# A nanobody interface with a TipAS antibiotic-recognition domain

The target, a TipAS antibiotic-recognition domain-containing protein or one domain of it, has the sequence: MSTEERQFTPEEEEYIRGCWDRTITKLVELFDGKTATDDPRALDTLAEHHGWIMEYWPIDFDMYIELGRFYVAFPEPYARFEAFRTGLADYVAEIVEAYARERRPQ

The starting nanobody has the sequence: QVQLVESVGGLVQPGDSLRLSCAASGPTLLINIMAWFRQVPGKEREFVSHIKWDGSTKYADSVEGRFTISRDSAKRTVYLQMNTLAPEDTAAYYCAARYLFLRMLFGLPDYGSWGQGTLVTVSS

Predicted structure:
């Protein structure tokens, strides 16, 4: 049985994974520092990640919000956030919602 | 998250045509590939066709030229037009969705959502 075509090149995968890892590191720092989920630093963390991903994948604001919502709600991604810190997944979910409200392009 | 519901299949004769549909509900913006697979009992599930978000398509060699995958303008329903059906096409047909980044970031299977399957029987 043939495998489906690769979504990204190995180089693109490494880049995107690195962006995700850097973003998680920042989110953990914000969580540990008890930063409000609507703080500009939290929202900028998502904006930076979106900008990095767009270098390889032109995902618009609505797609990026859906990506954020999906990964905090899908069981395995949720568990990975919780492995970093208990409560991190819900904290990130709040940031995604604040980002959707406050940073939507006009 | 995304739920996939296939149309009812059918019993047809060799040479007949049949069109399957798969309706997606839920957060579909993250789906970058919709695909059809099929499985004969006792055998491994095999790829039939897919359509990517940019509209490009791919077909297994065994069905190319006979089957056509398409989708509606809202990208919520995909179709598989099956022409010139043969007994070898008898199988359970499954709709599947491949999510953006799922394997890459989380080591999860390529296809994160599957329909329950629909039986197509081509009489011999």
């Amino acid at each position: 049985m043939s495998t489906e075509e690769r979504q990204f090149t190995p180089e693109e995968e490494e880049y995107i994974r690195g962006c995700w890892d850097r973003t998680i590191t920042k989110l953990v720092e914000l969580f540990d520092g008890k930063t409000a989920t609507d703080d500009p630093r939290a929202l900028d963390t998502l904006a930076e990640h979106h900008g990095w991903i767009m270098e390889y994948w032109p995902i618009d604001f609505d797609m990026y919000i859906e990506l954020g919502r999906f990964y905090v709600a899908f069981p395995e991604p949720y568990a990975r956030f919780e492995a970093f810190r208990t409560g991190l997944a819900d904290y990130v979910a709040e940031i995604v919602e604040a980002y959707a409200r406050e940073r939507r392009p006009q | 998250q995304v739920q996939l519901v296939e149309s009812v299949g059918g019993l047809v004769q060799p040479g007949d045509s049949l069109r399957l549909s798969c309706a997606a509900s839920g957060p579909t913006l993250l789906i970058n590939i919709m695909a059809w697979f099929r499985q004969v009992p006792g055998k491994e599930r095999e790829f039939v066709s897919h359509i990517k978000w940019d509209g490009s398509t791919k077909y297994a060699d065994s069905v190319e030229g006979r089957f056509t995958i398409s989708r509606d303008s809202a990208k919520r329903t995909v179709y598989l037009q099956m022409n010139t059906l043969a007994p070898e096409d008898t199988a359970a047909y499954y709709c599947a969705a491949r999510y953006l980044f799922l394997r890459m970031l989380f080591g999860l299977p390529d296809y994160g959502s599957w329909g329950q399957g629909t039986l197509v029987t081509v009489s011999s």

The site is largely helical. On the target, W20, W52, W57, L67, F70, Y71 and F81 offer hydrophobic surface, bordered by charged residues such as E13, E66 and R80, while an N-terminal loop carries the acidic E4 and E5. Residues are numbered sequentially along each chain, without an antibody numbering scheme.

All structures and effects described here come from computation, and none is measured experimentally. Each step applies swaps to the best nanobody so far, called the reference. The first reference is the starting design, which cannot be placed reliably on the target.

## The three binding loops

Step 1 introduces W53->R in CDR2 with F101->I and G112->Q in CDR3. The variant is predicted to bind much more tightly and becomes the reference. A defined pose emerges, with the binder's I101 against the target's W57, I59 and L67, a patch suited to an aliphatic side chain. The binder's R53 rests on the target's E4, and its Q112 grazes the target's F74. The credit cannot be divided among the three swaps.

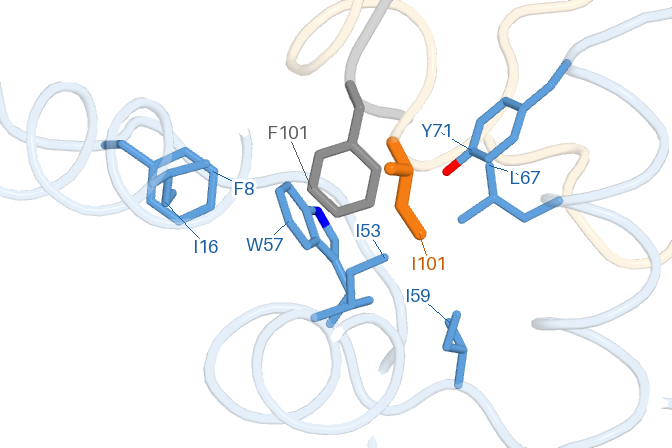
F101->I near the target's W57, I59 and L67, with the old side chain gray, the new one orange and target residues blue. Only one of the repeated predictions is pictured each time, with dashes for its possible hydrogen bonds; some don't hold up in repeat predictions, and the text doesn't count them.

Step 2 pairs K52->R in CDR2 with L105->Q in CDR3 and is predicted to be very damaging. In the reference, the binder's K52 has no stable partner and its L105 lies against the target's W20. The variant has no reliable pose, so the contacts cannot show whether the larger cation, the new amide or their combination is responsible.

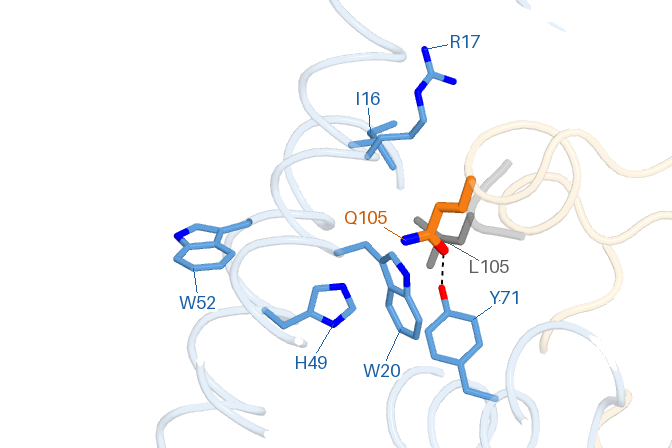
L105->Q beside the target's W20, H49, W52 and Y71.

With L29->M in CDR1 and F106->T in CDR3, step 3 yields a design predicted to bind far more weakly. The binder's L29 meets the target's D62, M63 and E66, hydrogen bonding to E66 through its backbone, while F106 sits among the target's W20, Y71, P77 and R80. A small, polar threonine probably cannot replace that ring, although the methionine may share in the loss of a defined pose.

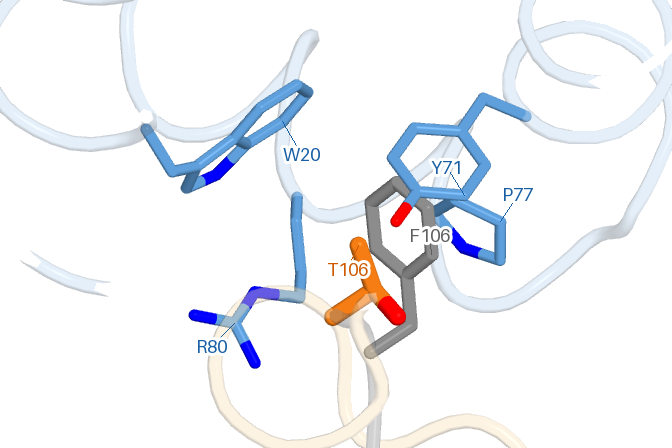
F106->T among the target's W20, Y71, P77 and R80.

Step 4 places a histidine in each loop through N32->H, K52->H and R103->H. Weaker binding is predicted. The binder's residue 32 trades a light touch on the target's E4 and E5 for one on Q7, while 52 and 103 lack steady partners before and after. The pose moves, however, breaking the salt bridge from the binder's R98 to the target's E5 and separating I101 from the target's I59. Removing positive charge near an acidic surface may contribute.

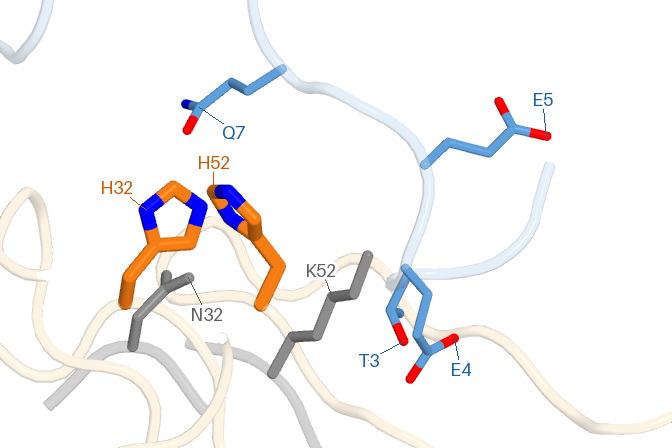
N32->H and K52->H near the target's E4, E5 and Q7.

## The aromatic surface around the target's W20 and F70

Step 5 combines M104->G and F106->R, which are predicted to be severely damaging. Glycine removes the side chain that reaches the target's F8, E13 and W57. Arginine replaces the binder's phenyl ring with a positive charge near the target's R80. Lost hydrophobic contact and repulsion could each explain why no dependable pose remains.

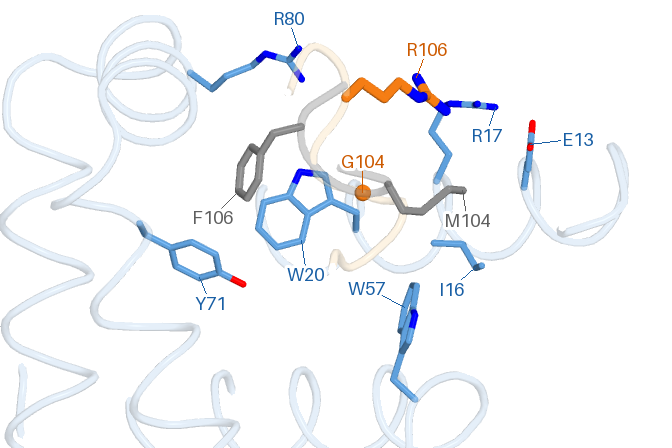
F106->R and M104->G near the target's E13, W20, W57 and R80, with the variant laid onto the earlier pose.

For L30->E, Y99->V and F106->W in step 6, the prediction is much weaker binding, without a settled pose. The binder's L30 in CDR1 covers the target's M63, E66, L67 and F70, so glutamate would bring like charge toward E66. Valine lacks the ring with which Y99 meets the target's F70 and F74. Tryptophan keeps position 106 aromatic but may be too large for the space beside the target's W20.

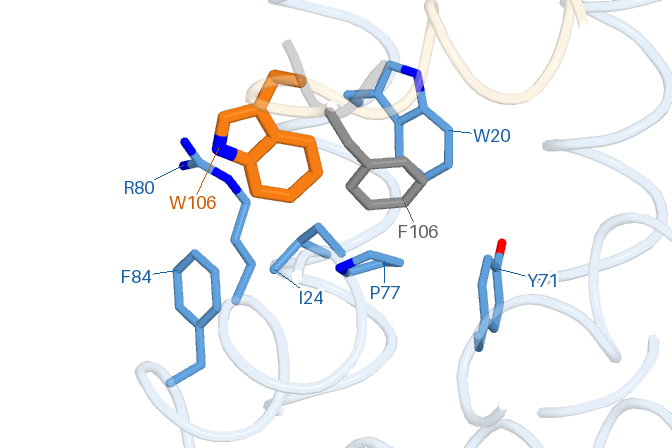
F106->W among the target's W20, Y71, P77 and R80.

Step 7 tests Y99->V together with R53->S, and the pair is predicted to be highly damaging. Both of the binder's side chains shorten, plausibly giving up arginine's contact with the target's E4 and tyrosine's with F70 and F74. The variant cannot be placed with confidence. Y99->V is common to this step and the previous one, which casts suspicion on it without isolating it.

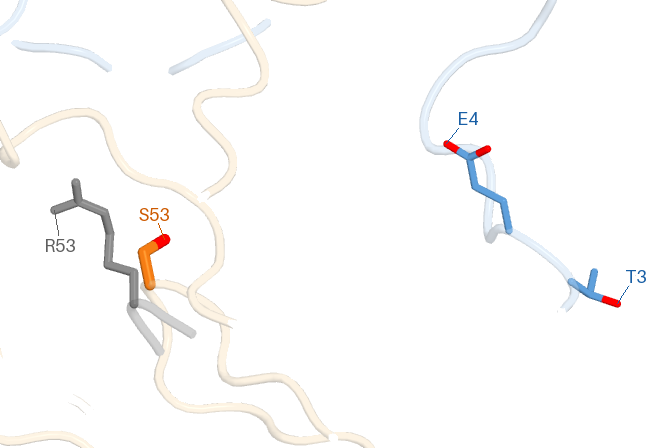
R53->S beside the target's T3 and E4.

## The target's W57 patch and acidic N-terminus

In step 8, R53->Q and I101->L are predicted to weaken binding. The binder's neutral Q53 no longer holds contact with the target's E4. Leucine at 101 keeps the target's L67 but exchanges W57 and I59 for I53, showing how differently two isomers can fit. The salt bridge between the binder's R98 and the target's E5 also disappears.

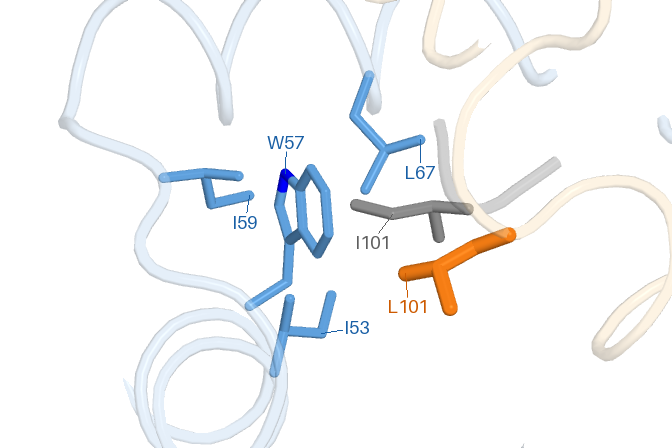
I101->L among the target's I53, W57, I59 and L67.

Step 9 changes two neighbours in CDR3, L100->I and I101->G. The design is predicted to bind more tightly and becomes the reference. Whereas L100 meets the target's E4 and W57, I100 lies against W57 and L67 and forms a backbone hydrogen bond to Y71. G101 only brushes W57 and Y71, so position 100 seems to inherit the hydrophobic role of 101, perhaps helped by glycine's flexibility.

The pose shifts as well. The binder's F47 and H50 now meet the target's E4, the histidine through a hydrogen bond. In exchange, the binder's P27 and L29 release the target's E66, and L29 also leaves D62.

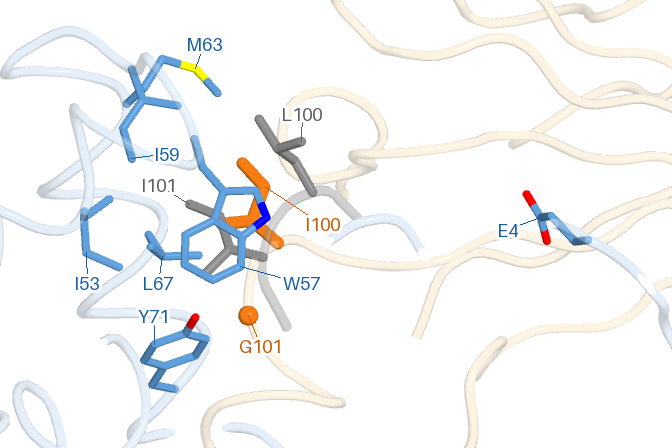
L100->I and I101->G near the target's E4, W57, L67 and Y71.

Step 10, with N32->I and Y111->F, is predicted to be strongly damaging. The binder's N32 only skims the target's Q7 and W57, but Y111 in CDR3 rests on the target's E4 and hydrogen bonds to it. Phenylalanine lacks the hydroxyl that suits a carboxylate, a plausible reason for the loss of a reliable pose, though the isoleucine may also matter.

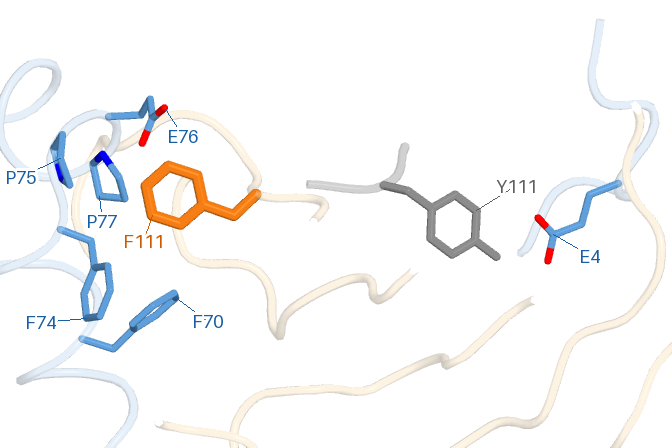
Y111->F near the target's E4 and F74, with the variant laid onto the earlier pose.

Much weaker binding is predicted for I100->V and L102->G in step 11. The binder's V100 keeps the target's W57 but moves from L67 and the Y71 hydrogen bond toward I59 and M63. G102 loses leucine's hold on the target's F70 and Y71. In the altered pose, the binder's L30 leaves F70, and its F47 contact and H50 hydrogen bond with E4 are lost. New contacts from the binder's L29, L30 and L105 to the target's D62, M63 and I53, respectively, apparently do not compensate.

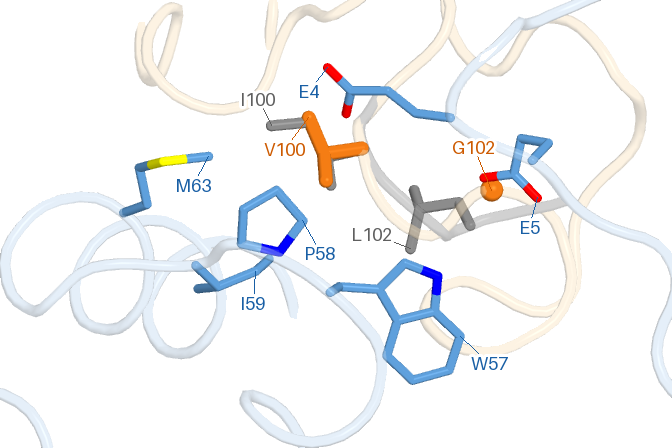
I100->V and L102->G near the target's W57, I59 and M63, with the old binder laid onto the new pose.

## CDR3 and its neighbours along the target's helices

Step 12 makes L102->I, M104->K and L105->P, and the predicted damage is large, with no trustworthy pose. Isoleucine changes the branching of the side chain facing the target's F70 and Y71. Lysine puts charge where methionine meets the target's F8, E13, I16 and W57. The binder's L105 contacts the target's W20, W52 and Y71 and forms a backbone hydrogen bond to W20, an arrangement that proline's rigid ring could disrupt.

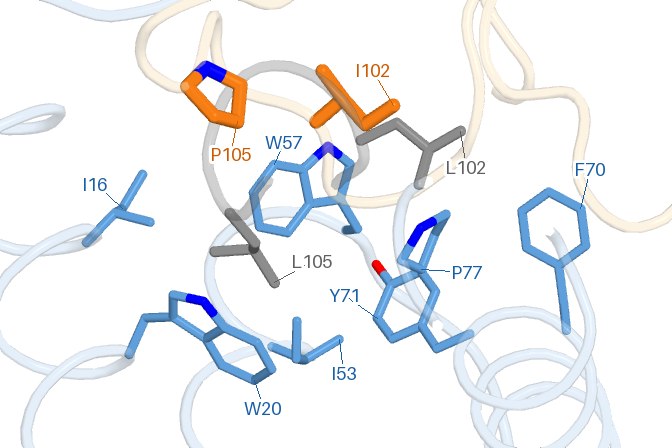
L102->I and L105->P near the target's W20, F70 and Y71, with the variant laid onto the earlier pose.

The swaps of step 13, L29->S, I33->V and F106->S, give a design predicted to bind far more weakly. The binder's L29 and I33 make only marginal contact, with the target's M63 and Q7 respectively, whereas F106 is surrounded by the target's W20, Y71, P77, R80 and F81. Emptying that pocket is the likeliest reason that no clear pose survives.

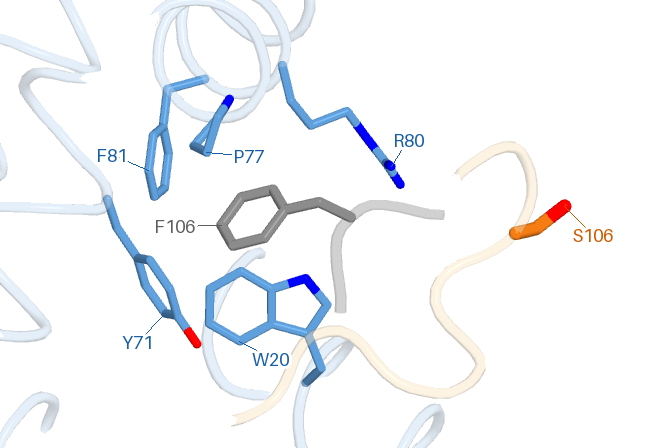
F106->S near the target's W20, Y71, R80 and F81, with the variant laid onto the earlier pose.

Step 14 brings together L30->S and I100->Y, which are predicted to be very damaging. Serine is too short to reproduce the binder's leucine contacts with the target's E66, L67 and F70. Tyrosine may crowd the space that I100 occupies beside the target's W57 and L67. With the variant's placement uncertain, both explanations remain inferences.

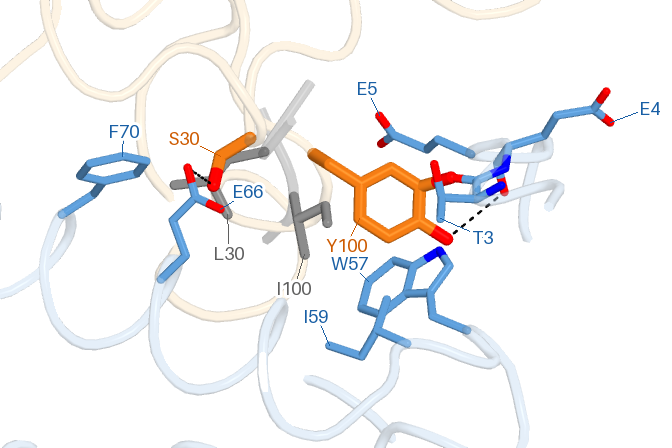
I100->Y and L30->S near the target's W57, I59, E66 and F70.

In step 15, R53->T, R98->K and L102->F lead to a prediction of far weaker binding and no convincing pose. The binder's R53 now only grazes the target's P58, I59 and M63, but R98 forms a salt bridge with E4 and a hydrogen bond to Q7. Lysine keeps the charge but may not reach both partners as the broad guanidinium group does. Phenylalanine at 102 adds bulk against the target's F70 and Y71.

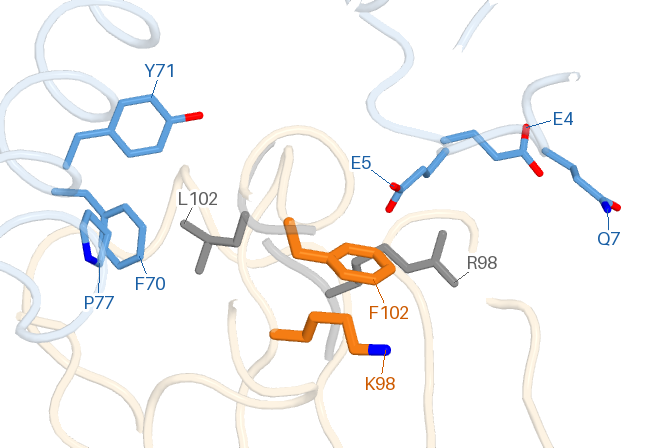
L102->F and R98->K near the target's E4, Q7, F70 and Y71.

Step 16 combines L29->K with L105->Q. The pair is predicted to be advantageous, and this design becomes the reference. The binder's K29, like the leucine, hardly contacts the target's M63. Q105 preserves the contacts with the target's W20, W52 and Y71, including the backbone bond to W20, and adds hydrogen bonds to H49 and Y71. The binder's M104 loses contact with the target's F8.

Glutamine seems to suit a pocket whose aromatic walls also offer polar partners, although its effect is not separated from that of K29. The same swap accompanies a large predicted loss in step 2, where the reference pose differs and K52->R is also present.

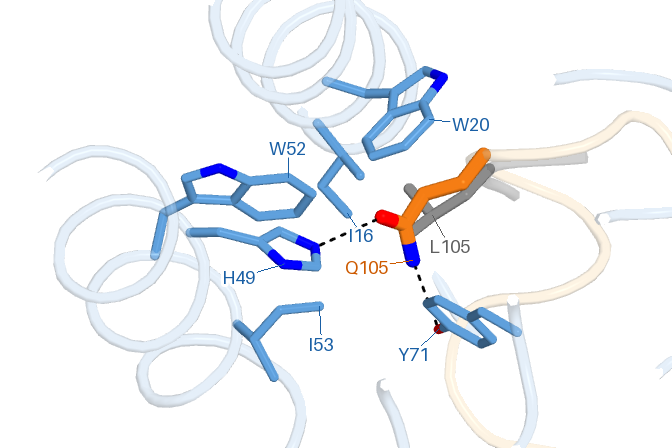
L105->Q among the target's W20, H49, W52 and Y71.

## The rim around the target's E76 and R80

Step 17 applies L108->F and Y111->L, and binding is predicted to be much weaker. The binder's L108 leans on the target's E76, where a rigid ring may fit poorly. Leucine at 111 cannot provide tyrosine's hydrogen bond to the target's E4. As in step 10, removing that hydroxyl coincides with the loss of a defined pose.

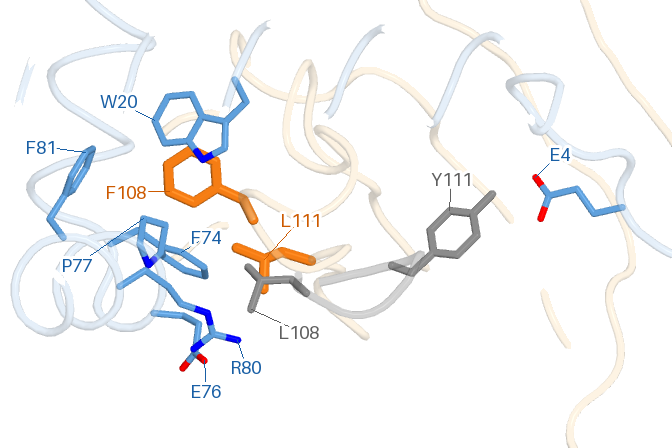
L108->F and Y111->L near the target's E4, F74 and E76, with the variant laid onto the earlier pose.

F106->L and L108->H, in step 18, are predicted to be severely damaging and leave the pose unresolved. The binder's F106 fills the pocket of the target's W20, Y71, P77, R80 and F81, with a backbone hydrogen bond to R80. Leucine remains hydrophobic but lacks a flat aromatic face, which suggests that shape matters here. Histidine also alters the contact with the target's E76.

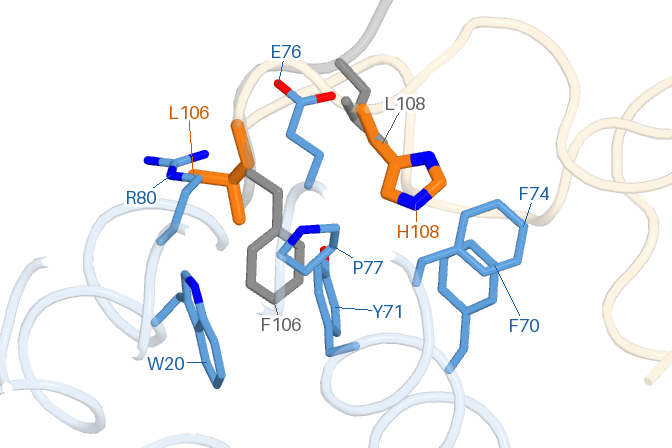
F106->L and L108->H near the target's W20, Y71, E76 and R80.

Step 19 introduces F106->P and G107->P, for which far weaker binding is predicted. The binder loses its phenyl ring from the same pocket, and G107, which lightly touches the target's R80, loses its flexibility. Consecutive prolines probably distort the loop and its backbone bond to R80, and no reliable pose is found.

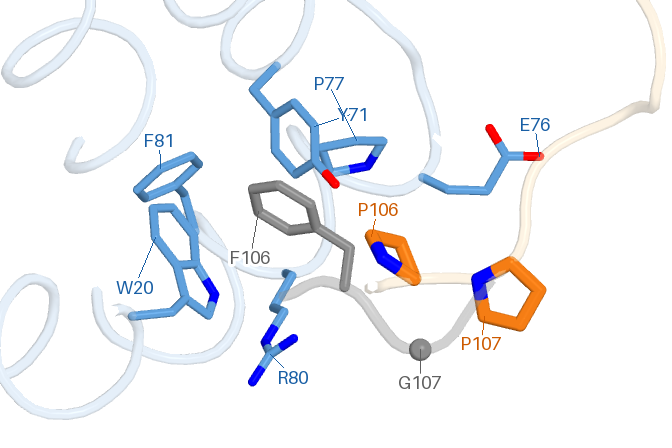
F106->P and G107->P near the target's W20, P77, R80 and F81.

## The complex as a whole

The best design overall comes from step 16 and has the sequence: QVQLVESVGGLVQPGDSLRLSCAASGPTKLINIMAWFRQVPGKEREFVSHIKRDGSTKYADSVEGRFTISRDSAKRTVYLQMNTLAPEDTAAYYCAARYIGLRMQFGLPDYQSWGQGTLVTVSS

It differs from the start by L29->K, W53->R, L100->I, F101->G, L105->Q and G112->Q. It is predicted to bind much more tightly than the start, through a confidently modelled interface.

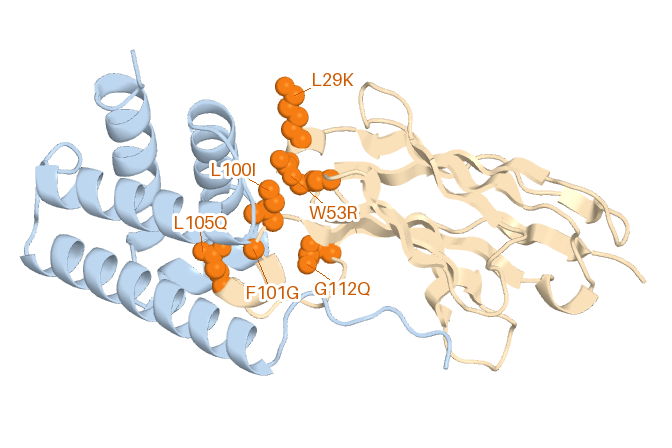
The final complex, with the target pale blue, the binder pale orange and side chains that differ from the start shown as orange spheres.

## What the target asks of a binder

The predictions favor a CDR3 closely fitted to the target's aromatic surface, although every swap is tested in combination and individual preferences are inferred. The binder's position 106 appears to need phenylalanine for the pocket between the target's W20 and R80, since every replacement, smaller, larger or charged, occurs in a design predicted to bind far more weakly. At 105, glutamine offers both packing and hydrogen bonds to the target's H49 and Y71.

Medium-sized hydrophobic side chains suit the neighbouring surface: I100, followed by G101, for the target's W57 and L67, M104 for I16 and W57, and L102 and L30 for F70, which the binder's Y99 and P27 also cover. The binder's L108 rests on the target's E76.

The target's E4 calls for positive charge and hydrogen bond donors, supplied by the binder's R98, H50 and Y111, with F47 alongside. The binder's R103 forms a salt bridge with the target's E13, though it also lies near the like-charged R17.

The predictions argue against shrinking or charging the hydrophobic side chains at 30, 104 and 106, adding bulky rings at 100 or 102, removing the hydroxyl at 111, and placing proline at 105 to 107, where the binder's backbone bonds to the target.